Target: YceI family protein from Gammaproteobacteria

Target sequence: MLRKKFLLIFASLILLAPLTTQSKEYTGVVAESSKIEFSGVQNRKTAFTGHFKEYEVSADFDSGDLSNSYINVMIELGTLESGSEKRDTKLKKGNWFDIDNTPRSYFKSESIKPVSDGIYEIEGLLEIKGISKPYSFTLEIRELVDLLKLSGNFTINRLDFDLGLGAWKNPDWVKHEVEVEFDITVKKKTE

Starting minibinder sequence: DKVYTLEEIEAMFRRHQRKMARMRRRGDIIDSWGDKGELADIMDAAANDLARAEARLGPDSPLARQLRELYAQMEAAARQILRDIQRQEQ

Modelled complex:
């Protein structure tokens, strides 16, 4: 009859098993060293630039463990500022961001792959105005002590997200291509 | 889903033209997005009224053709207003 001390072996495994690696979670956006900007061309030739004042980042990133890494961003679209009160008001309305119905945009990463030292290719879903589209672009990711720095750019076609409908669809009014530039510093989560 | 008479559609379209004519007479563009917003609303309303006329009468009816020609004139005027906005922005 097996009345043996299987419990002692099992207890030893339990004592060795609880090595849970702490996730490298980053959530504290450092506003003074961070930006998310958009740039467009209006009236055929005139550049304009805007930014968002409030956004959140939730990232779990380890360059040694990319398969378990992710970067998620949420933007409060109503916090946009572009240097023109009339432009900001119009951009928040139904032909544009429609913030009364769709106040937030999201990026959720699905894949992060190395390209070169500090440069990665990220794939994910970009959601604007309730429309989700796959996006793939490169970015620089720098792991510092207690900080994660993310920087890069990509271009969208605004009509893919129903941004600027009706007469605004005319590219002479606002060019269809919109550049997005980001440079974000995020603190490691404490505890 | 209100059904409009042909006279109502034509009157609404002429109102859009008068709004655009007043906008052109002002001459000065104070804020390009404010003025573009007003222009966009005028053009969208006119496009909707033209679509209603075409749906009711067919695109080849005399009234639908007349409204389409007037809409093309409004598009040309809108393009000129855009050039004026661009000129003021330098």
């Amino acid at each position: 009859m097996l009345r043996k001390k299987f419990l002692l072996i099992f207890a030893s495994l339990i004592l060795l098993a609880p090595l849970t690696t702490q996730s490298k979670e980053y959530t504290g956006v450092v506003a003074e060293s961070s930006k998310i900007e958009f740039s467009g061309v209006q009236n055929r030739k005139t550049a304009f630039t805007g930014h968002f004042k409030e956004y959140e980042v939730s990232a779990d990133f380890d360059s040694g463990d990319l398969s378990n890494s992710y970067i998620n961003v949420m933007i409060e679209l109503g916090t946009l500022e572009s240097g023109s009160e009339k432009r900001d008001t119009k951009l928040k309305k139904g032909n544009w961001f429609d913030i009364d119905n769709t106040p937030r945009s999201y990026f959720k990463s699905e894949s992060i792959k190395p390209v070169s030292d500090g440069i990665y290719e990220i794939e994910g879903l970009l959601e604007i105005k309730g429309i989700s589209k796959p996006y793939s672009f490169t970015l620089e990711i720098r792991e510092l002590v207690d900080l994660l720095k993310l920087s890069g750019n990509f271009t969208i076609n605004r009509l893919d997200f129903d941004l600027g409908l009706g007469a605004w669809k005319n590219p002479d009014w606002v060019k269809h291509e919109v550049e997005v530039e980001f440079d974000i510093t995020v603190k490691k989560k404490t505890e | 889903d209100k059904v409009y008479t042909l006279e109502e559609i034509e009157a609404m379209f002429r109102r859009h033209q008068r709004k655009m004519a007043r906008m052109r007479r002002r001459g000065d563009i104070i804020d390009s997005w404010g003025d573009k917003g007003e222009l966009a609303d005028i053009m969208d309303a006119a496009a909707n009224d033209l679509a209603r006329a075409e749906a009711r009468l067919g695109p080849d009816s005399p009234l639908a053709r007349q409204l389409r020609e007037l809409y093309a004139q409004m598009e040309a005027a809108a393009r000129q207003i855009l050039r004026d906005i661009q000129r003021q922005e330098q």

All structures and binding effects here were computed rather than measured, so they may not hold in an experiment.

## Mutant 1: D31E+R79E+L82K

In the starting binder, loop residue D31 lay against target K86. In helix 3, L82 rested on target D172 and W173, while R79 had no steady contact. The mutant was predicted to bind worse, and the starting design remained the parent. No reliable complex was obtained. A charge in place of the leucine beside W173 may have been costly, but the substitutions were not tested separately.

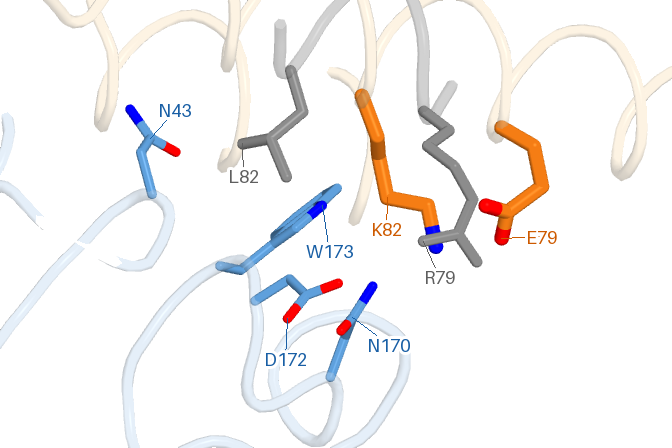
L82K and R79E with target N43, N170, D172 and W173, showing old side chains in gray, new ones in orange and target residues in blue. The close-ups each come from a single predicted structure, whose polar contacts are dashed; the description keeps to bonds found in a majority of the models.

## Mutant 2: K36P+D44Q+R87A

Binder K36, in helix 2, hydrogen-bonded to target N43 and the W173 backbone, and lay against W168 and W173. Binder D44 bonded to the backbone of target A167, and the binder's R87 had no lasting partner. Predicted binding was greatly reduced, so the parent was kept. The mutant could not be placed with confidence. Proline lacks the backbone NH that a helix needs and may have distorted helix 2.

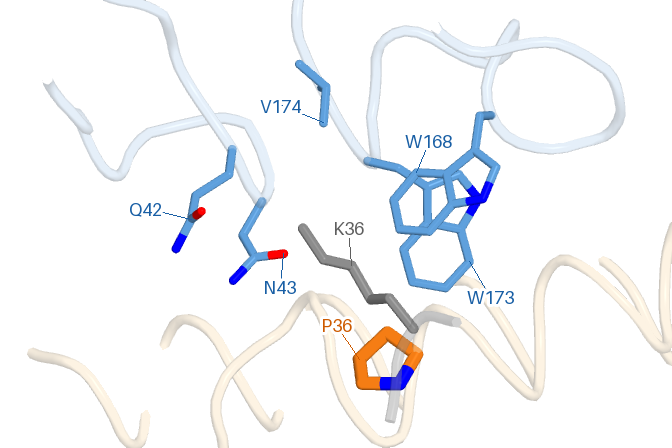
K36P with target Q42, N43, W168, W173 and V174.

## Mutant 3: L39Q

L39, in binder helix 2, sat against target W173. With glutamine there, the binder was predicted to bind far better and became the parent. Q39 itself made no steady contact, but binder M43 now reached target A167, A78 reached W173, and I85 reached N43. Binder S32 lost its hydrogen bond to target Q42, and K36 its packing against N43 and W168. The benefit was probably indirect, with removal of the leucine letting both helices settle differently around W173.

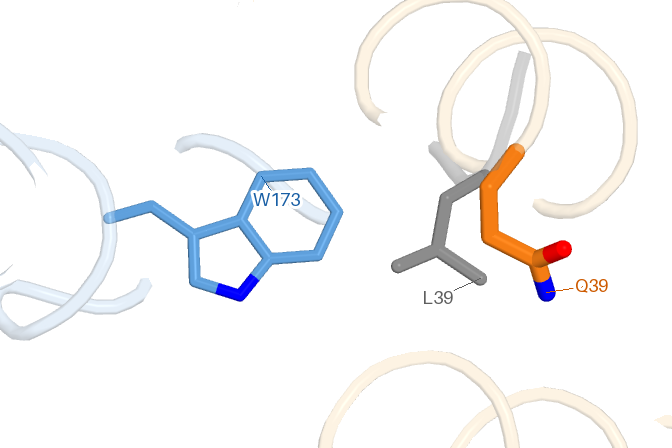
L39Q beside target W173.

## Mutant 4: Q86L

In helix 3, binder Q86 hydrogen-bonded to the backbone of target N43. Leucine left predicted binding essentially unchanged and was not adopted. L86 lay along target N43, R44 and K45, while binder E89 lost its bond to N43 and its packing against T46. The new nonpolar contact may have roughly offset these losses.

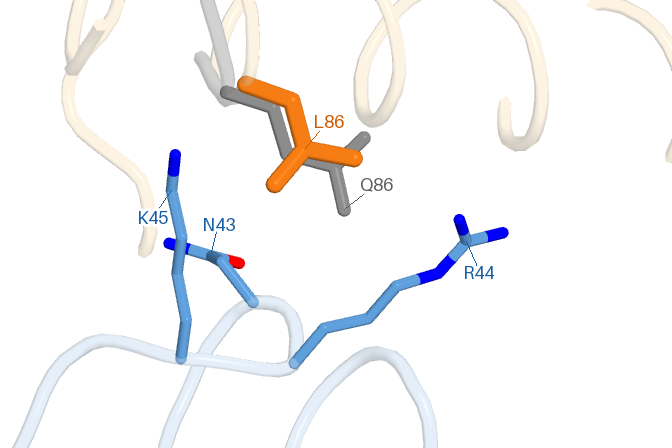
Q86L with target N43, R44 and K45.

## Mutant 5: G34I+I85N+Q86V

Binder G34, in helix 2, only grazed target K86. In helix 3, I85 leaned on target N43 and Q86 bonded to its backbone. This combination was predicted to bind much worse and was dropped. With no trustworthy binding geometry, the cause remained uncertain. Asparagine would have removed nonpolar surface beside N43, and both it and valine are relatively poor helix formers.

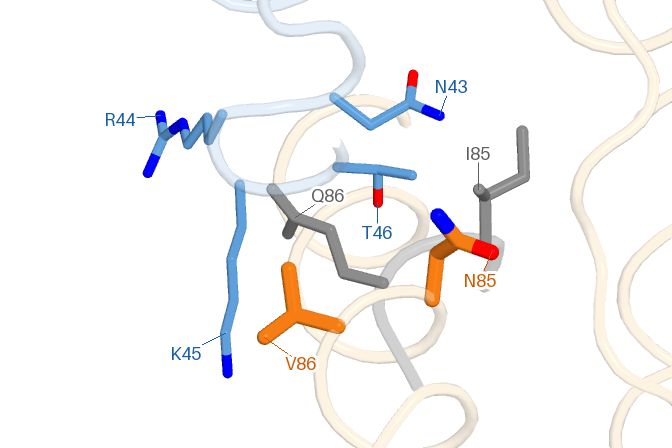
Q86V and I85N with target N43, R44, K45 and T46.

## Mutant 6: K36R

The parent's K36 lay against target W173. Arginine made no appreciable difference to predicted binding, and lysine stayed. R36 kept the W173 contact and added a hydrogen bond to target N43, but binder L82 lost touch with target D172. One long, positive side chain apparently served about as well as the other.

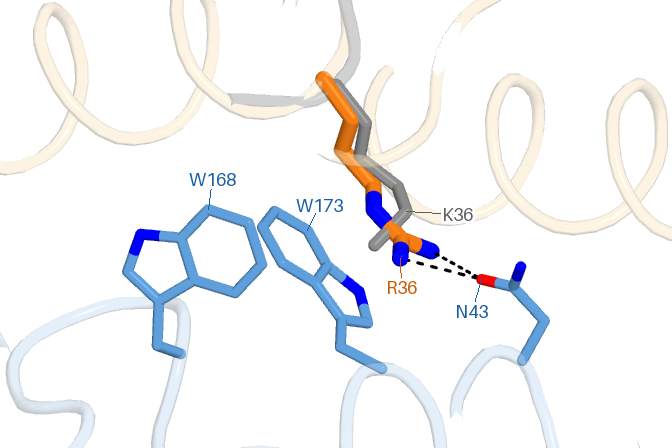
K36R with target N43, W168 and W173.

## Mutant 7: M43Y

M43, in binder helix 2, touched target A167. Predicted binding was reduced with tyrosine, so methionine was retained. Y43 still met A167, and binder D44 gained a hydrogen bond to that residue's backbone. These contacts did not explain the decline, though a rigid ring may have fitted less easily than flexible methionine.

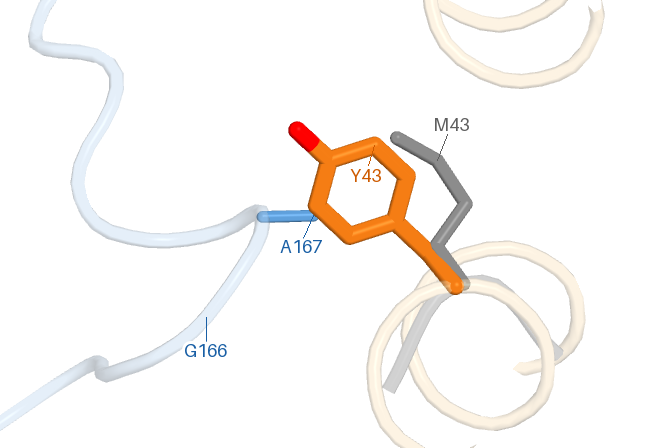
M43Y beside target G166 and A167.

## Mutant 8: K36P+D44Q+I85A

Binder K36 and I85 rested on target W173 and N43 respectively, while binder D44 just brushed target N95. The mutant was predicted to bind far worse than the parent and was discarded. It yielded no dependable complex. Because it shared K36P+D44Q with mutant 2, a proline in helix 2 was again the main suspect, although D44Q or the shortened side chain at 85 could also have contributed.

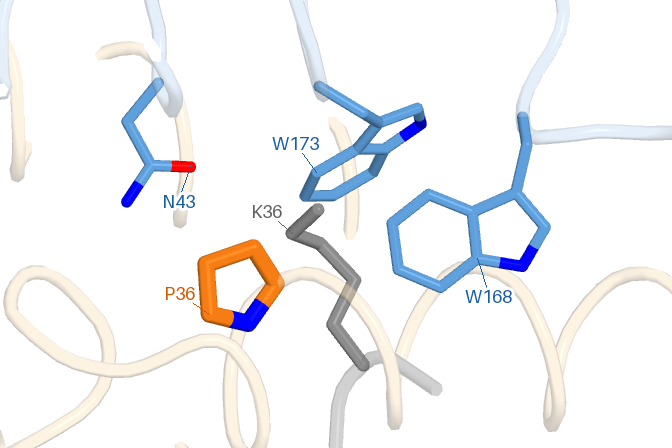
K36P with target N43, W168 and W173.

## Mutant 9: L82V

From helix 3, binder L82 spanned target N43 and D172. Valine reduced predicted binding and was not kept. V82 touched target W173 instead, as did binder Q39. Binder D31 lost contact with target K86, and E89 lost its bond to N43. The shorter, β-branched side chain probably could not bridge the two target loops as leucine had.

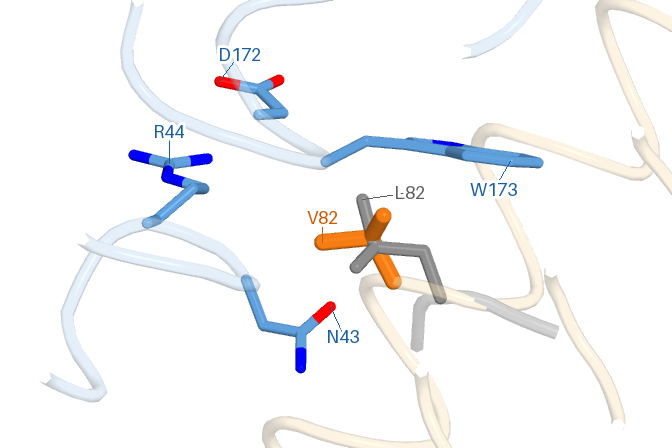
L82V with target N43, R44, D172 and W173.

## Mutant 10: D44K+L82F+Q86F

In the parent, D44 was at the edge of contact with target N95, L82 met N43 and D172, and Q86 bonded to the N43 backbone. The mutant was predicted to bind worse, leaving the parent in place. Binder K44 lay against N95, F82 covered target N43, R44 and D172, and F86 reached R44 and K45. The added bulk may not have repaid the loss of the backbone bond and of binder E89's packing against target T46. No single substitution could be blamed.

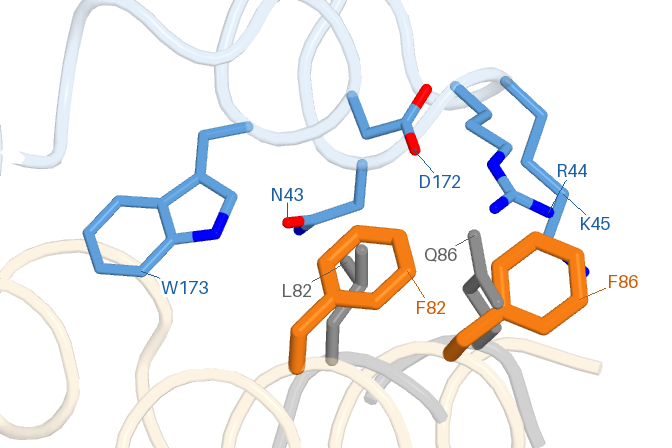
L82F and Q86F with target N43, R44, K45, D172 and W173.

## Mutant 11: K36F+A45V+Q86L

Binder K36 touched target W173, A45 in the same helix had no steady contact, and Q86 bonded to the backbone of target N43. Predicted binding was improved, and this mutant, still carrying L39Q, became the parent.

F36 nestled against target A167, W168 and W173, L86 touched target R44, and V45 remained without a partner. Binder S32 and I81 gained contact with W173 as A40 and A78 lost it. Binder W33 added packing against target Q42, and D31 left target K86. An aromatic ring suits a tryptophan-rich patch, and Q86L alone had been neutral, so K36F was the likeliest contributor, but its effect was not isolated.

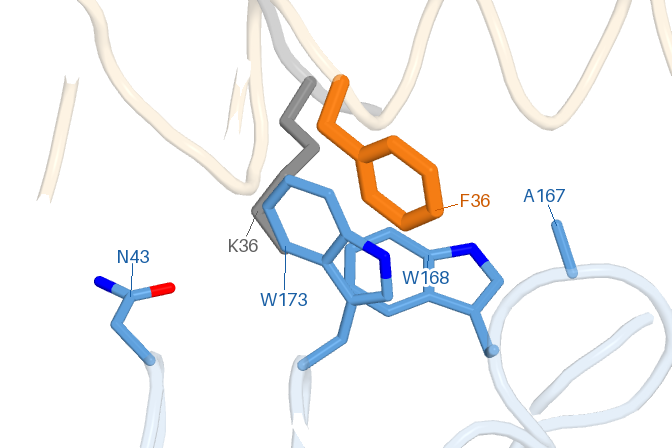
K36F with target N43, A167, W168 and W173.

## Mutant 12: I81K+L82F+I85T

These helix 3 residues of the binder all touched target W173. L82 and I85 also met target N43, and L82 reached D172. Predicted binding was sharply reduced, and the parent stood. F82 still contacted N43 and W173, but K81 and T85 had no steady partners. Binder S32 lost W173, E89 lost its bond to target T46, and binder R83 came close to the like-charged target R44. Stripping nonpolar cover from W173 probably accounted for much of the loss.

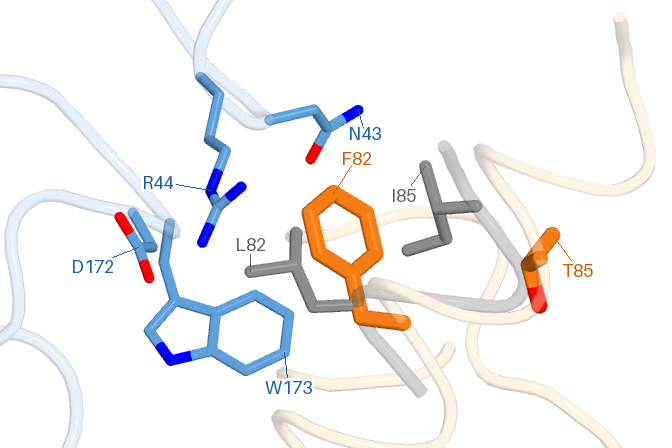
L82F and I85T with target N43, R44, D172 and W173.

## Mutant 13: D44F

In helix 2 of the parent, D44 hydrogen-bonded to target N95. The phenylalanine mutant was predicted to bind worse and was set aside. F44 lay against target G94, N95 and L165, and binder D41 gained a salt bridge to target K93. The broader contact seemingly did not make up for the lost hydrogen bond at this partly polar spot.

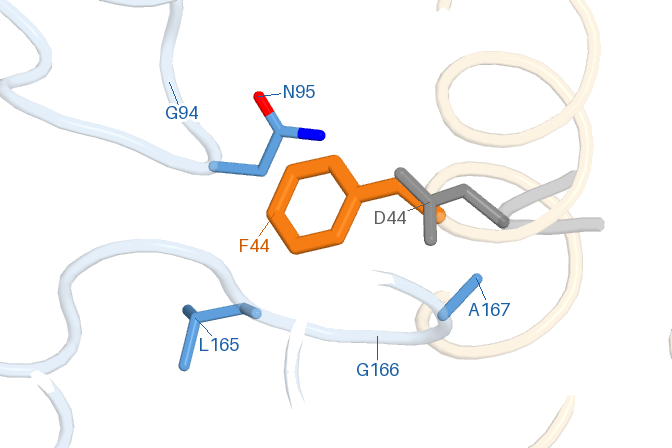
D44F with target G94, N95, L165, G166 and A167.

## Mutant 14: A78I

A78, in binder helix 3, made only glancing contact with target W173. Predicted binding was about the same with isoleucine, so alanine remained. I78 merely skimmed target A167 and W173, while binder I85 lost its W173 contact. The position seemed too peripheral for the extra bulk to help.

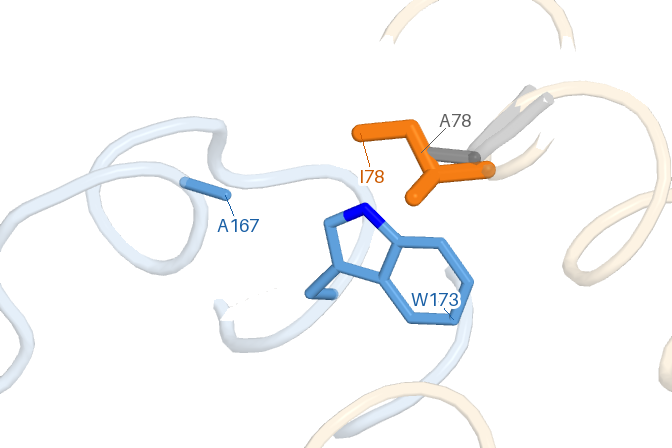
A78I near target A167 and W173.

## Mutant 15: W33M+F36Y+I85Y

Binder W33, in helix 2, hydrogen-bonded to target Q42 and sat among F48, K86, R87, K90, L91, W96, W168 and V174. Binder F36 touched target A167, W168 and W173, and I85 touched N43 and W173. The substitutions greatly reduced predicted binding and were not carried forward.

M33 reached only K86, R87, K90 and W168. Y36 hydrogen-bonded to W173 and the A167 backbone, and Y85 bonded to N43 but left W173. Binder S32 gained a bond to target Q42, while E89 lost its bond to T46. Underfilling the pocket around W33 was the most plausible cause, though the tyrosines may have shared in it.

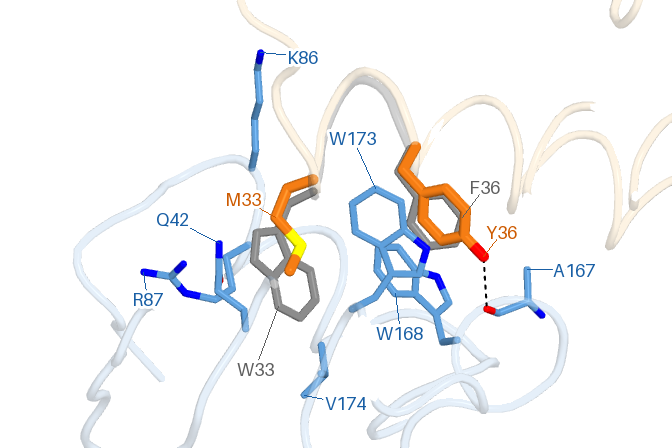
W33M and F36Y with target Q42, K86, R87, A167, W168, W173 and V174.

## Mutant 16: L82F+L86D+E89Q

Along binder helix 3, L82 met target N43, D172 and W173, L86 touched R44, and E89 hydrogen-bonded to T46. The mutant was predicted to bind about as well as the parent, which was retained. F82 kept the leucine's partners and added R44, D86 formed a salt bridge with target K45, and Q89 preserved the T46 bond. Each replacement kept or exchanged an interaction, which may explain the even result.

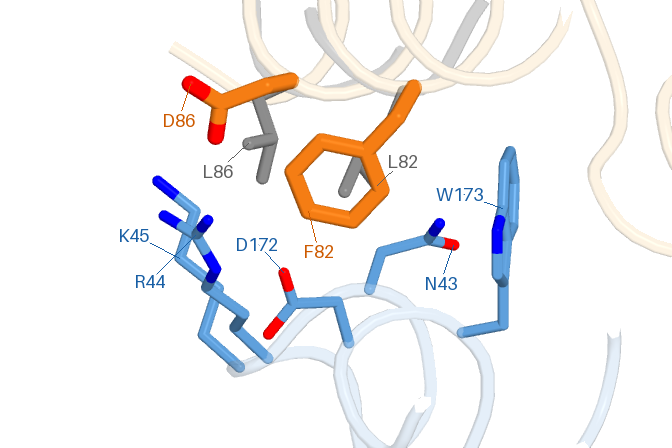
L82F and L86D with target N43, R44, K45, D172 and W173.

## Final design

The best design was mutant 11, carrying K36F+L39Q+A45V+Q86L relative to the start. It was predicted to bind far better than the starting design, and its interface was modelled with confidence.

Final sequence: DKVYTLEEIEAMFRRHQRKMARMRRRGDIIDSWGDFGEQADIMDVAANDLARAEARLGPDSPLARQLRELYAQMEAAARQILRDILRQEQ

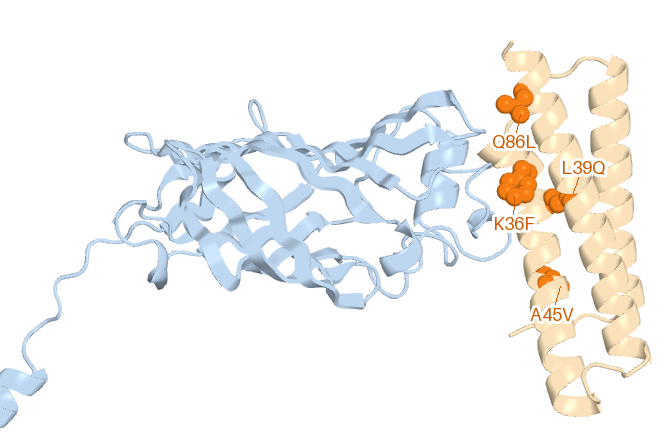
The final complex, with the target in pale blue, the binder in pale orange and side chains that differ from the start as orange spheres.

## What the target wants from a binder

The predictions favored tryptophan at binder position 33, filling the pocket lined by target F48, L91, W96 and W168 and hydrogen-bonding to Q42. They also favored nonpolar cover around target W173, supplied by phenylalanine at 36, isoleucine at 81 and 85, and leucine at 82. Much of this evidence came from combined substitutions. Single substitutions showed that position 39 did far better as glutamine than leucine, and that 43 preferred methionine to tyrosine against target A167.

At the rim, the favored design paired binder D44 with target N95, D41 with K90, S32 with N43, and E89 with T46. Binder position 86 was tolerant, accepting glutamine, leucine or, in one combination, aspartate.

The predictions argued against shortening binder L82 to valine and against aromatic rings at 43 or 44, even where these added contacts. Less directly, they disfavored proline in helix 2, a smaller side chain at 33, and small or polar replacements for the isoleucines in helix 3.